Side-chain substitutions in a minibinder against a SpoVG family protein

The binder covered a surface of the target, a SpoVG family protein, that took in strands, a loop bearing a phenylalanine, the edge of a helix and a C-terminal tail rich in leucine and isoleucine. All structures and binding effects described here were predicted by computer, and none was measured.

Target sequence: MKILDTVKIKIRLKGIDDNPLAIVTLNLNDEIELRFCPILWKQSHTGLFFTMPSLKSHGFQNCVVILNEEEYKELQSKVMQEFLEKAKEHYYPDEFKKIEAAVNKEKEEELNIDELPI

Starting binder sequence: SQSKDNLDLMKAMENALKKLKKLIKEGKSVKEVRKYYKSNSIKLKNKYKKLAKKYRVSPQMKEYFIDFSYKFHKEFMDYVKAN

Here is the predicted structure of the unmutated complex.
Amino acid sequence: MKILDTVKIKIRLKGIDDNPLAIVTLNLNDEIELRFCPILWKQSHTGLFFTMPSLKSHGFQNCVVILNEEEYKELQSKVMQEFLEKAKEHYYPDEFKKIEAAVNKEKEEELNIDELPI
Amino acid sequence: SQSKDNLDLMKAMENALKKLKKLIKEGKSVKEVRKYYKSNSIKLKNKYKKLAKKYRVSPQMKEYFIDFSYKFHKEFMDYVKAN
Repeated sequence: MKILDTVKIKIRLKGIDDNPLAIVTLNLNDEIELRFCPILWKQSHTGLFFTMPSLKSHGFQNCVVILNEEEYKELQSKVMQEFLEKAKEHYYPDEFKKIEAAVNKEKEEELNIDELPI
Repeated sequence: SQSKDNLDLMKAMENALKKLKKLIKEGKSVKEVRKYYKSNSIKLKNKYKKLAKKYRVSPQMKEYFIDFSYKFHKEFMDYVKAN
């Protein structure tokens, strides 16, 4: 059974300057509820991405791992699409423009560690 | 463990930023501050690279390191520009 066939996505939007910007709940087949999955700003609001919950107290180890990478990427895409649809109706137009730019930048290129200023 | 290794690196990053800020507050020369900045930038970047070879690093841990690198750089560059 594929995750996308049975997943129900609930998104709680926060303020534009909050990080996480949104909190996602995933309902899997009406059998499992994954809570507190964040949509996070990258440094200086240069990107937005969805990920599984993790604990800073444990070095940001993921609490949940989706082992099938293709299903995980498809889930991330579905979450971000639904997020953009809700965000367009929720944020002021200039705020949404910033959000949309950050989502598009995330798709274009990952920062290489060797390119960091340090 | 990965959790322990991650936490060790996170602590080292936090301590390095605190020490850099302390040297600046104490009015150490740009030359002295640059030496500290450069040596610790290399040390911490290498430590992250070793961790990333050993483990699959979560996106949030990667972003934590990236955020640190920009903060560490900004603290140094702000001091250089002021002096």

The binder's helix 1 lay against the target loop from Lys56 to Gln61, helix 2 met the tail between Ile113 and Ile118, and helix 3 reached across strands, loop and tail. Each variant was made from the parent, the best design up to that point, and replaced it only if predicted to bind better.

The first variant was K45H/R56L/S69V. Binder Lys45, in helix 2, had hydrogen-bonded to the backbone of target Ile113 and Ile118, loop residue Arg56 had formed a salt bridge with target Glu69, and Ser69, in helix 3, had touched target Leu116 and Ile118. As a result of these substitutions, predicted affinity was neither clearly gained nor lost. Those polar bonds disappeared, but His45 and Val69 still met the tail, and binder Lys38 bonded to its backbone, perhaps compensating.

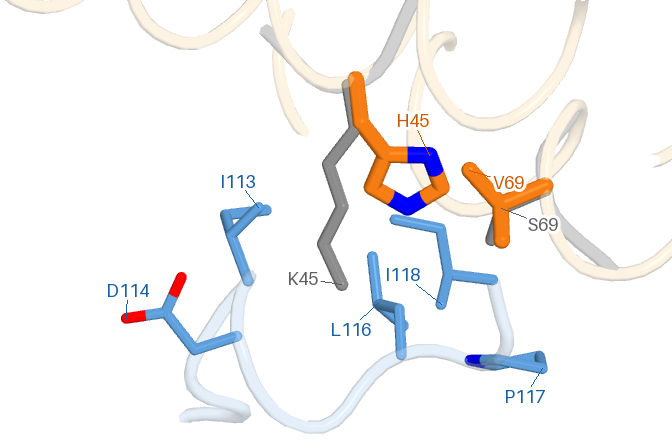
K45H and S69V, with old side chains gray and new ones orange, beside target Ile113, Leu116 and Ile118 in blue. Throughout, dashed lines are the polar contacts of just the one model drawn; some don't hold up in repeat predictions, and the text doesn't count them.

R56L/S58L/F68M changed Arg56 again, along with binder Ser58, a loop residue bonded to the backbone of target Phe60, and Phe68, which had rested on target Ile118. In the model, this left the binder binding far less tightly. No reliable pose emerged. Since R56L had been tolerated, suspicion fell on losing the small serine or the aromatic ring.

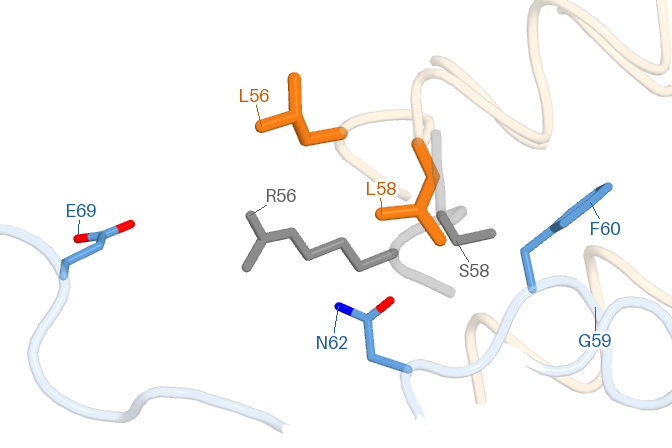
S58L and R56L near target Phe60 and Glu69.

S3A/Q60V replaced binder Ser3, bonded to the backbone of target His58, and helix 3 residue Gln60, which had touched target Leu40, Thr51 and Phe60 and bonded to Ser54 and the Met52 backbone. On this prediction, the pair would make binding stronger, and it was carried forward. Ala3 still touched target His58, and Val60 only target Phe60. The contacts did not explain the gain, though burying glutamine may have cost more than its bonds repaid.

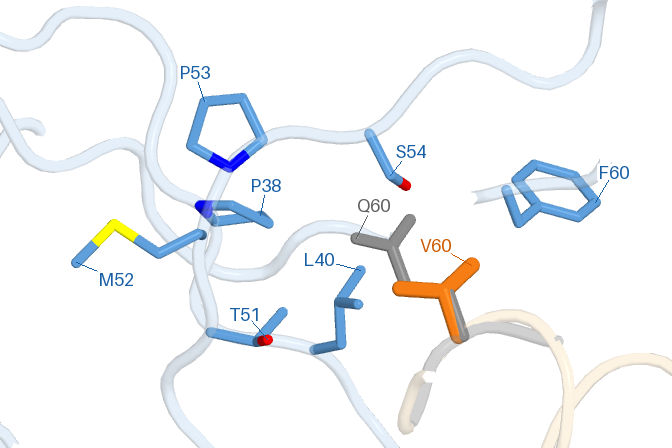
Q60V among target Leu40, Thr51, Ser54 and Phe60.

E63Y/Y70Q altered helix 3, where Glu63 had touched target Phe49 and formed a salt bridge with target Lys42, and Tyr70 had covered target Gln43, Leu116 and Pro117. As a result, predicted affinity was lost. Tyr63 hydrogen-bonded to the lysine, and Gln70 only grazed target Leu111. Losing either the charge pair or the ring against the tail could have been responsible.

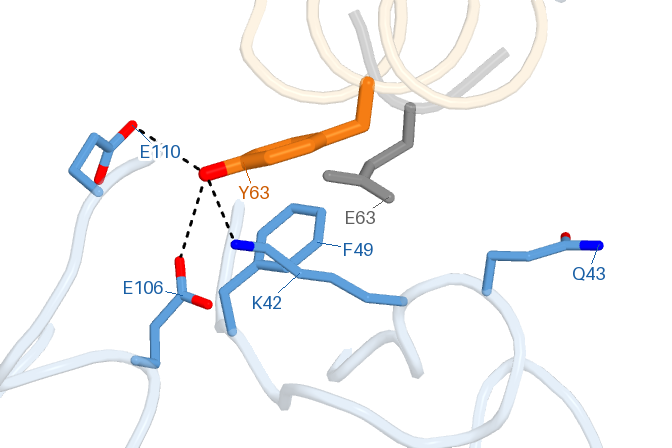
E63Y beside target Lys42 and Phe49.

L7N/M61L/F68R changed binder Leu7, which had lain against target Ser57 and Gly59, binder Met61, against target Phe60, and binder Phe68, by then only brushing target Ile118. This was expected to leave the binder binding less tightly. Asn7 bonded to the target loop's backbone, Leu61 kept its partner, and Arg68 found no lasting contact. The new bonds apparently did not offset lost nonpolar contact.

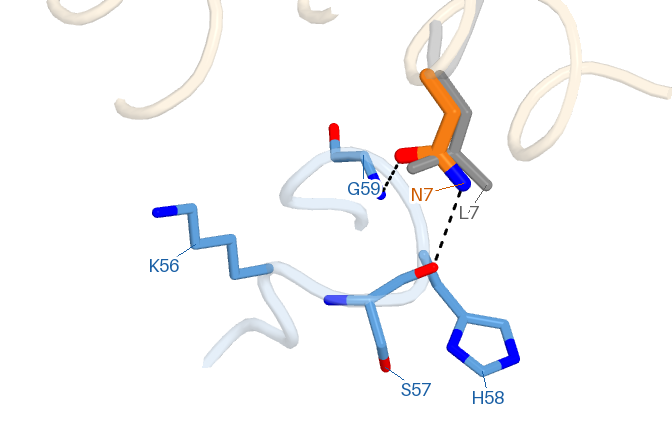
L7N beside target Ser57, His58 and Gly59.

Y48F/E63Q removed the hydroxyl of helix 2 residue Tyr48, which had leaned on target Ile113, and the charge that Glu63 had offered target Lys42. On this prediction, binding would be weaker. Phe48 kept its contact, whereas Gln63 lost the salt bridge and target Phe49, making it the likelier cause.

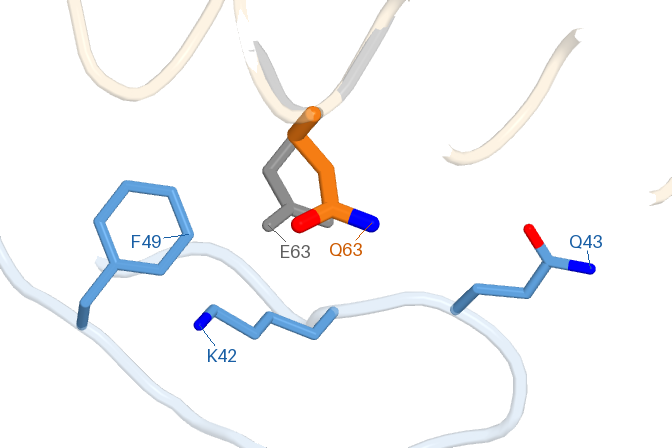
E63Q beside target Lys42 and Phe49.

K49N/E63Y replaced binder Lys49 and Glu63, salt-bridged to target Asp114 and Lys42 respectively. The result was a loss of computed affinity. Asn49 merely brushed target Ile113, and Tyr63 again hydrogen-bonded to target Lys42. Neutral side chains seemed poor replacements opposite these charges.

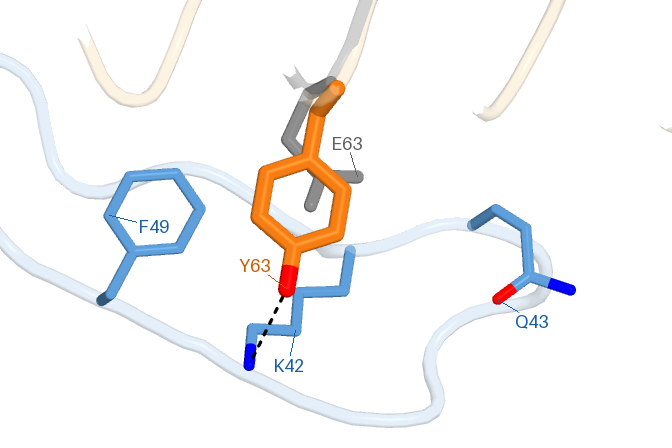
E63Y with target Lys42, Gln43 and Phe49.

E63Y/Y70L again replaced the partner of target Lys42, and put leucine where binder Tyr70 had covered target Gln43 and the tail. In the model, the binder was left binding less tightly. Tyr63 bonded to target Lys42 and Glu110, and Leu70 touched only target Pro117. Every variant lacking Glu63 had fallen behind, suggesting that its charge mattered, though it was never changed alone.

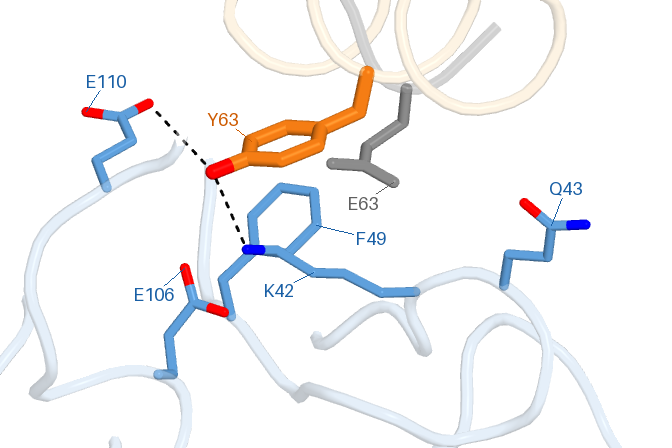
E63Y near target Lys42, Phe49 and Glu110.

R56Q/S69M replaced binder Arg56, paired with target Glu69, and binder Ser69, against target Leu116 and Ile118. On this prediction, binding would be little different. Gln56 had no stable partner, Met69 touched target Leu116, and helix 2 rearranged its bonds to the tail. The salt bridge again looked dispensable.

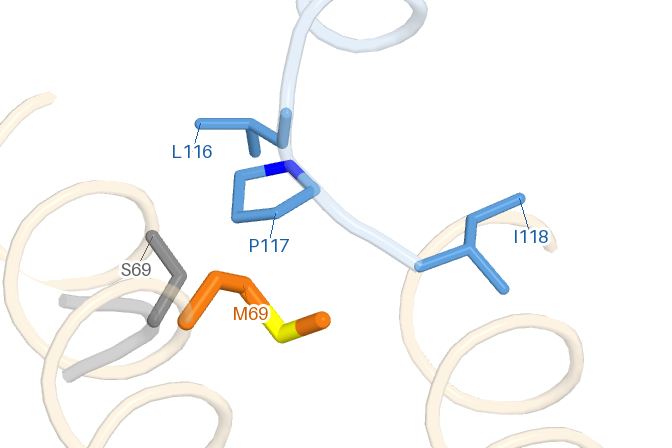
S69M beside target Leu116, Pro117 and Ile118.

N6G/K49N changed binder Asn6, bonded to the backbone of target Gly59, and Lys49, the partner of target Asp114. As a result, predicted affinity was lost. Gly6 and Asn49 hardly reached the target, and binder Leu7 lost target Gly59. Either missing polar bond could have mattered, and glycine may have loosened helix 1.

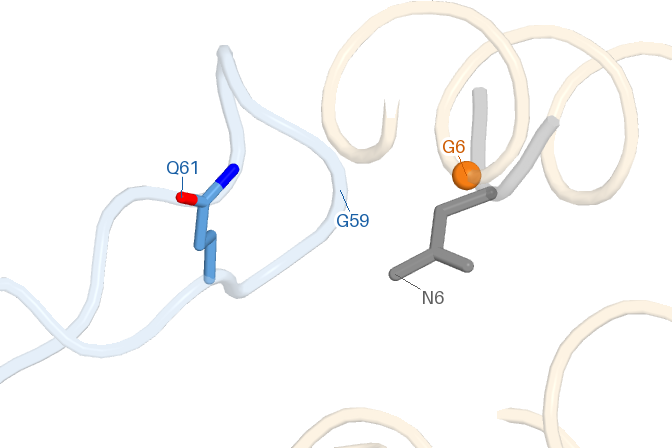
N6G opposite target Gly59 and Gln61.

N15D/P59E/H73D put acids at binder Asn15, which had no regular contact, Pro59, which had touched target Phe49 from the start of helix 3, and His73, against target Pro117. The binder was expected to bind more tightly, and the variant became the parent. Glu59 hydrogen-bonded to target Thr51, Tyr72 and Gln76, while binder Arg56 gained bonds to the backbone of target Ile66 and Leu67. Neither aspartate added contacts. A carboxylate suits such hydroxyl and amide donors, although P59E was not tested alone.

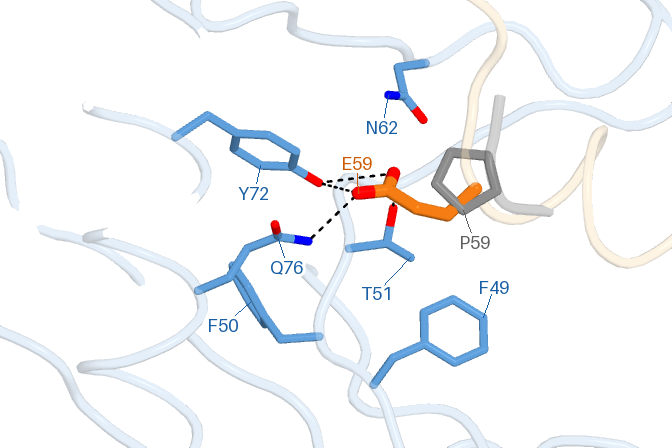
P59E among target Phe49, Thr51, Tyr72 and Gln76.

K45F/K49R replaced the binder lysines that had held the tail's backbone and target Asp114. On this prediction, binding would be far weaker. There was no dependable pose to inspect. Phenylalanine cannot make lysine's hydrogen bonds, but the His45 variant had lost them without clear cost, so the ring's bulk or K49R may have contributed.

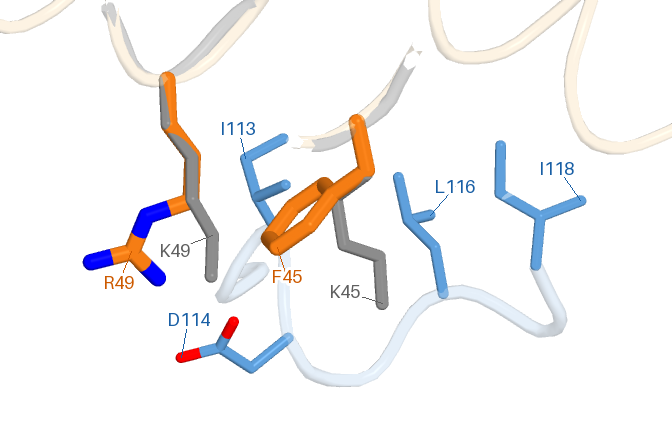
K45F and K49R laid onto the parent's pose, near target Ile113, Asp114 and Ile118.

Y48F/A52M changed binder Tyr48, against target Ile113, and Ala52, a turn further along helix 2 and without a regular contact. As a result, predicted affinity was gained, and both substitutions were kept. Phe48 touched target Leu111 and Ile113, Met52 brushed both, and binder Lys62 also reached that leucine. A more hydrophobic surface plausibly suited this aliphatic stretch.

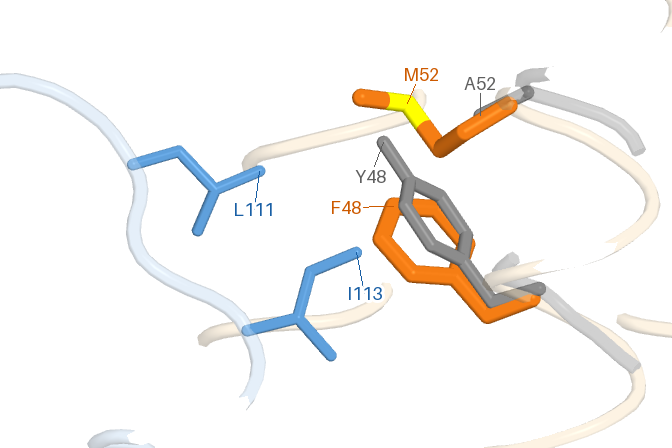
Y48F and A52M beside target Leu111 and Ile113.

R56N/V60I shortened binder Arg56, bonded to target Ile66, Leu67 and Glu69, and enlarged Val60, which had touched target Phe60. In the model, this left the binder binding less tightly. Asn56 lost those partners, while Ile60 added target Leu40 and Thr51. The arginine may have mattered more since acquiring backbone bonds, or isoleucine may have crowded the site.

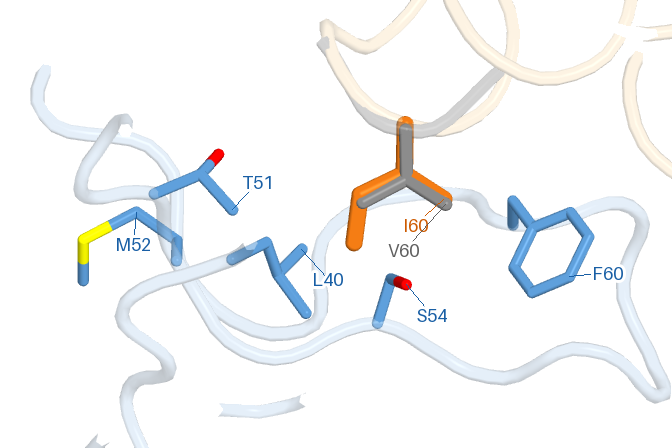
V60I among target Leu40, Thr51 and Phe60.

K21E/V60Y changed binder Lys21, which had no lasting contact, and Val60, against target Phe60. On this prediction, binding would be weaker. Glu21 remained unengaged, and Tyr60 added target Leu40. No lost contact explained the result, though the ring may have been too large.

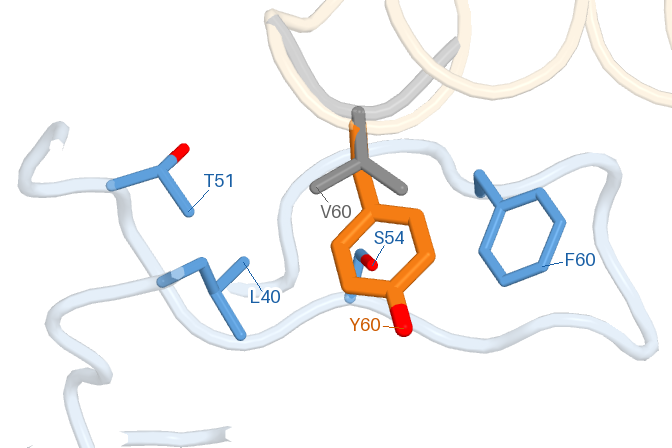
V60Y among target Leu40, Ser54 and Phe60.

K45H/E59L replaced binder Lys45, bonded to the tail, and Glu59, bonded to target Thr51, Tyr72 and Gln76. The result was a large loss of predicted affinity. Leu59 touched target Phe49 and Thr51 without hydrogen bonds, and helix 2 lost some tail contact. Because K45H had been tolerated earlier, losing the glutamate was the likelier cause.

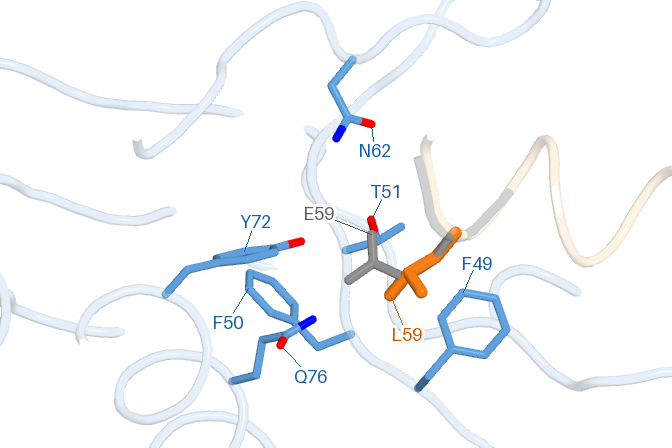
E59L among target Thr51, Tyr72 and Gln76.

K45R/D73N changed binder Lys45, bonded to target Ile113 and Ile118, and binder Asp73, against target Pro117. The binder was expected to bind about as tightly, so the parent stayed. Arg45 kept the bond to target Ile118, and Asn73 still met the proline, suggesting that both changes were conservative.

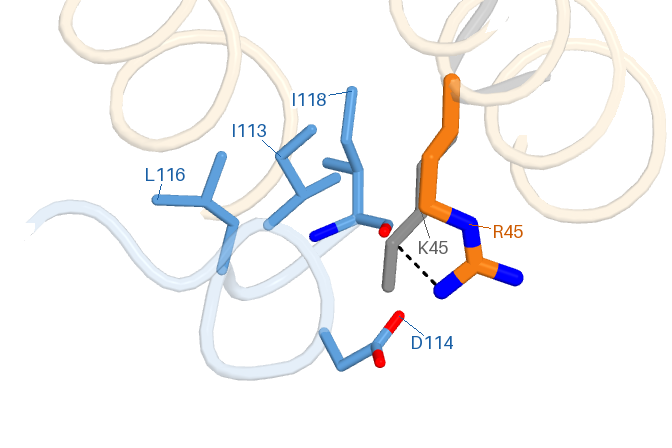
K45R beside target Ile113 and Ile118.

N46A/V60Y/M61L changed binder Asn46, which had no regular contact, and Val60 and Met61, both against target Phe60. On this prediction, binding would be far weaker. Tyr60 spread to target Leu40, Thr51 and Ser54, while Leu61 only grazed the target loop. The bulky ring may have held its neighbor away.

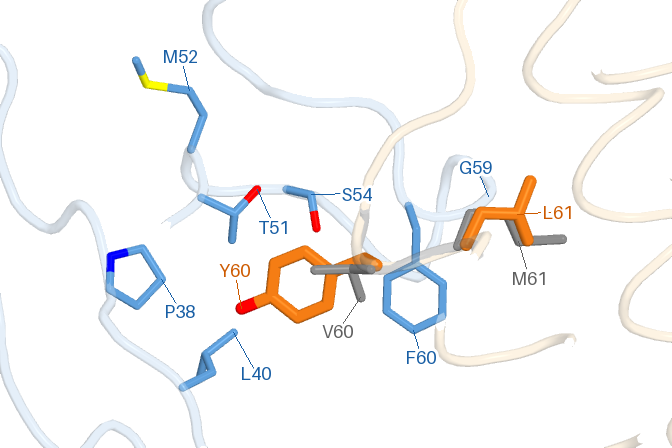
V60Y and M61L near target Leu40, Ser54 and Phe60.

L7E/K45R replaced binder Leu7, against target Ser57 and Gly59, and the tail-bonded Lys45. As a result, much predicted affinity was lost. Glu7 scarcely reached the loop, while Arg45 made the same contacts as when it was tolerated. That pointed to the charged replacement for leucine.

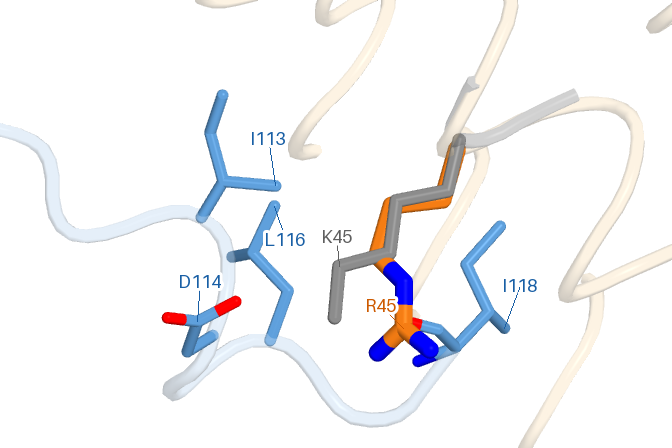
K45R with target Ile113, Leu116 and Ile118.

The best design carried S3A/N15D/Y48F/A52M/P59E/Q60V/H73D and was predicted to bind far better than the start, with a confidently modelled interface.

Its sequence: SQAKDNLDLMKAMEDALKKLKKLIKEGKSVKEVRKYYKSNSIKLKNKFKKLMKKYRVSEVMKEYFIDFSYKFDKEFMDYVKAN

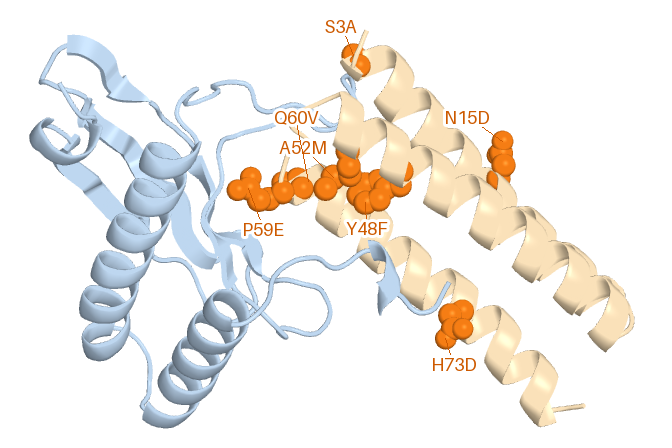
The final complex, with the target pale blue, the binder pale orange and changed side chains as orange spheres.

The predictions favored glutamates at binder position 59, facing target Thr51, Tyr72 and Gln76, and at 63, facing target Lys42. Against the target loop they favored the binder's nonpolar Leu7, Met61 and compact Val60, with Asn6 bonding to the backbone. Along the tail they favored hydrophobic Phe48 and Met52 on the binder, Tyr70 against target Pro117, and Lys49 opposite target Asp114. Binder position 45 accepted lysine or arginine, and Arg56 seemed worth keeping once it reached the target backbone. Most of these preferences were inferred from combined substitutions. Designs were predicted to fare worse with a polar residue at 7, leucine at 58 or 59, a neutral residue at 63, phenylalanine at 45, or a side chain larger than valine at 60, even when it touched more of the target.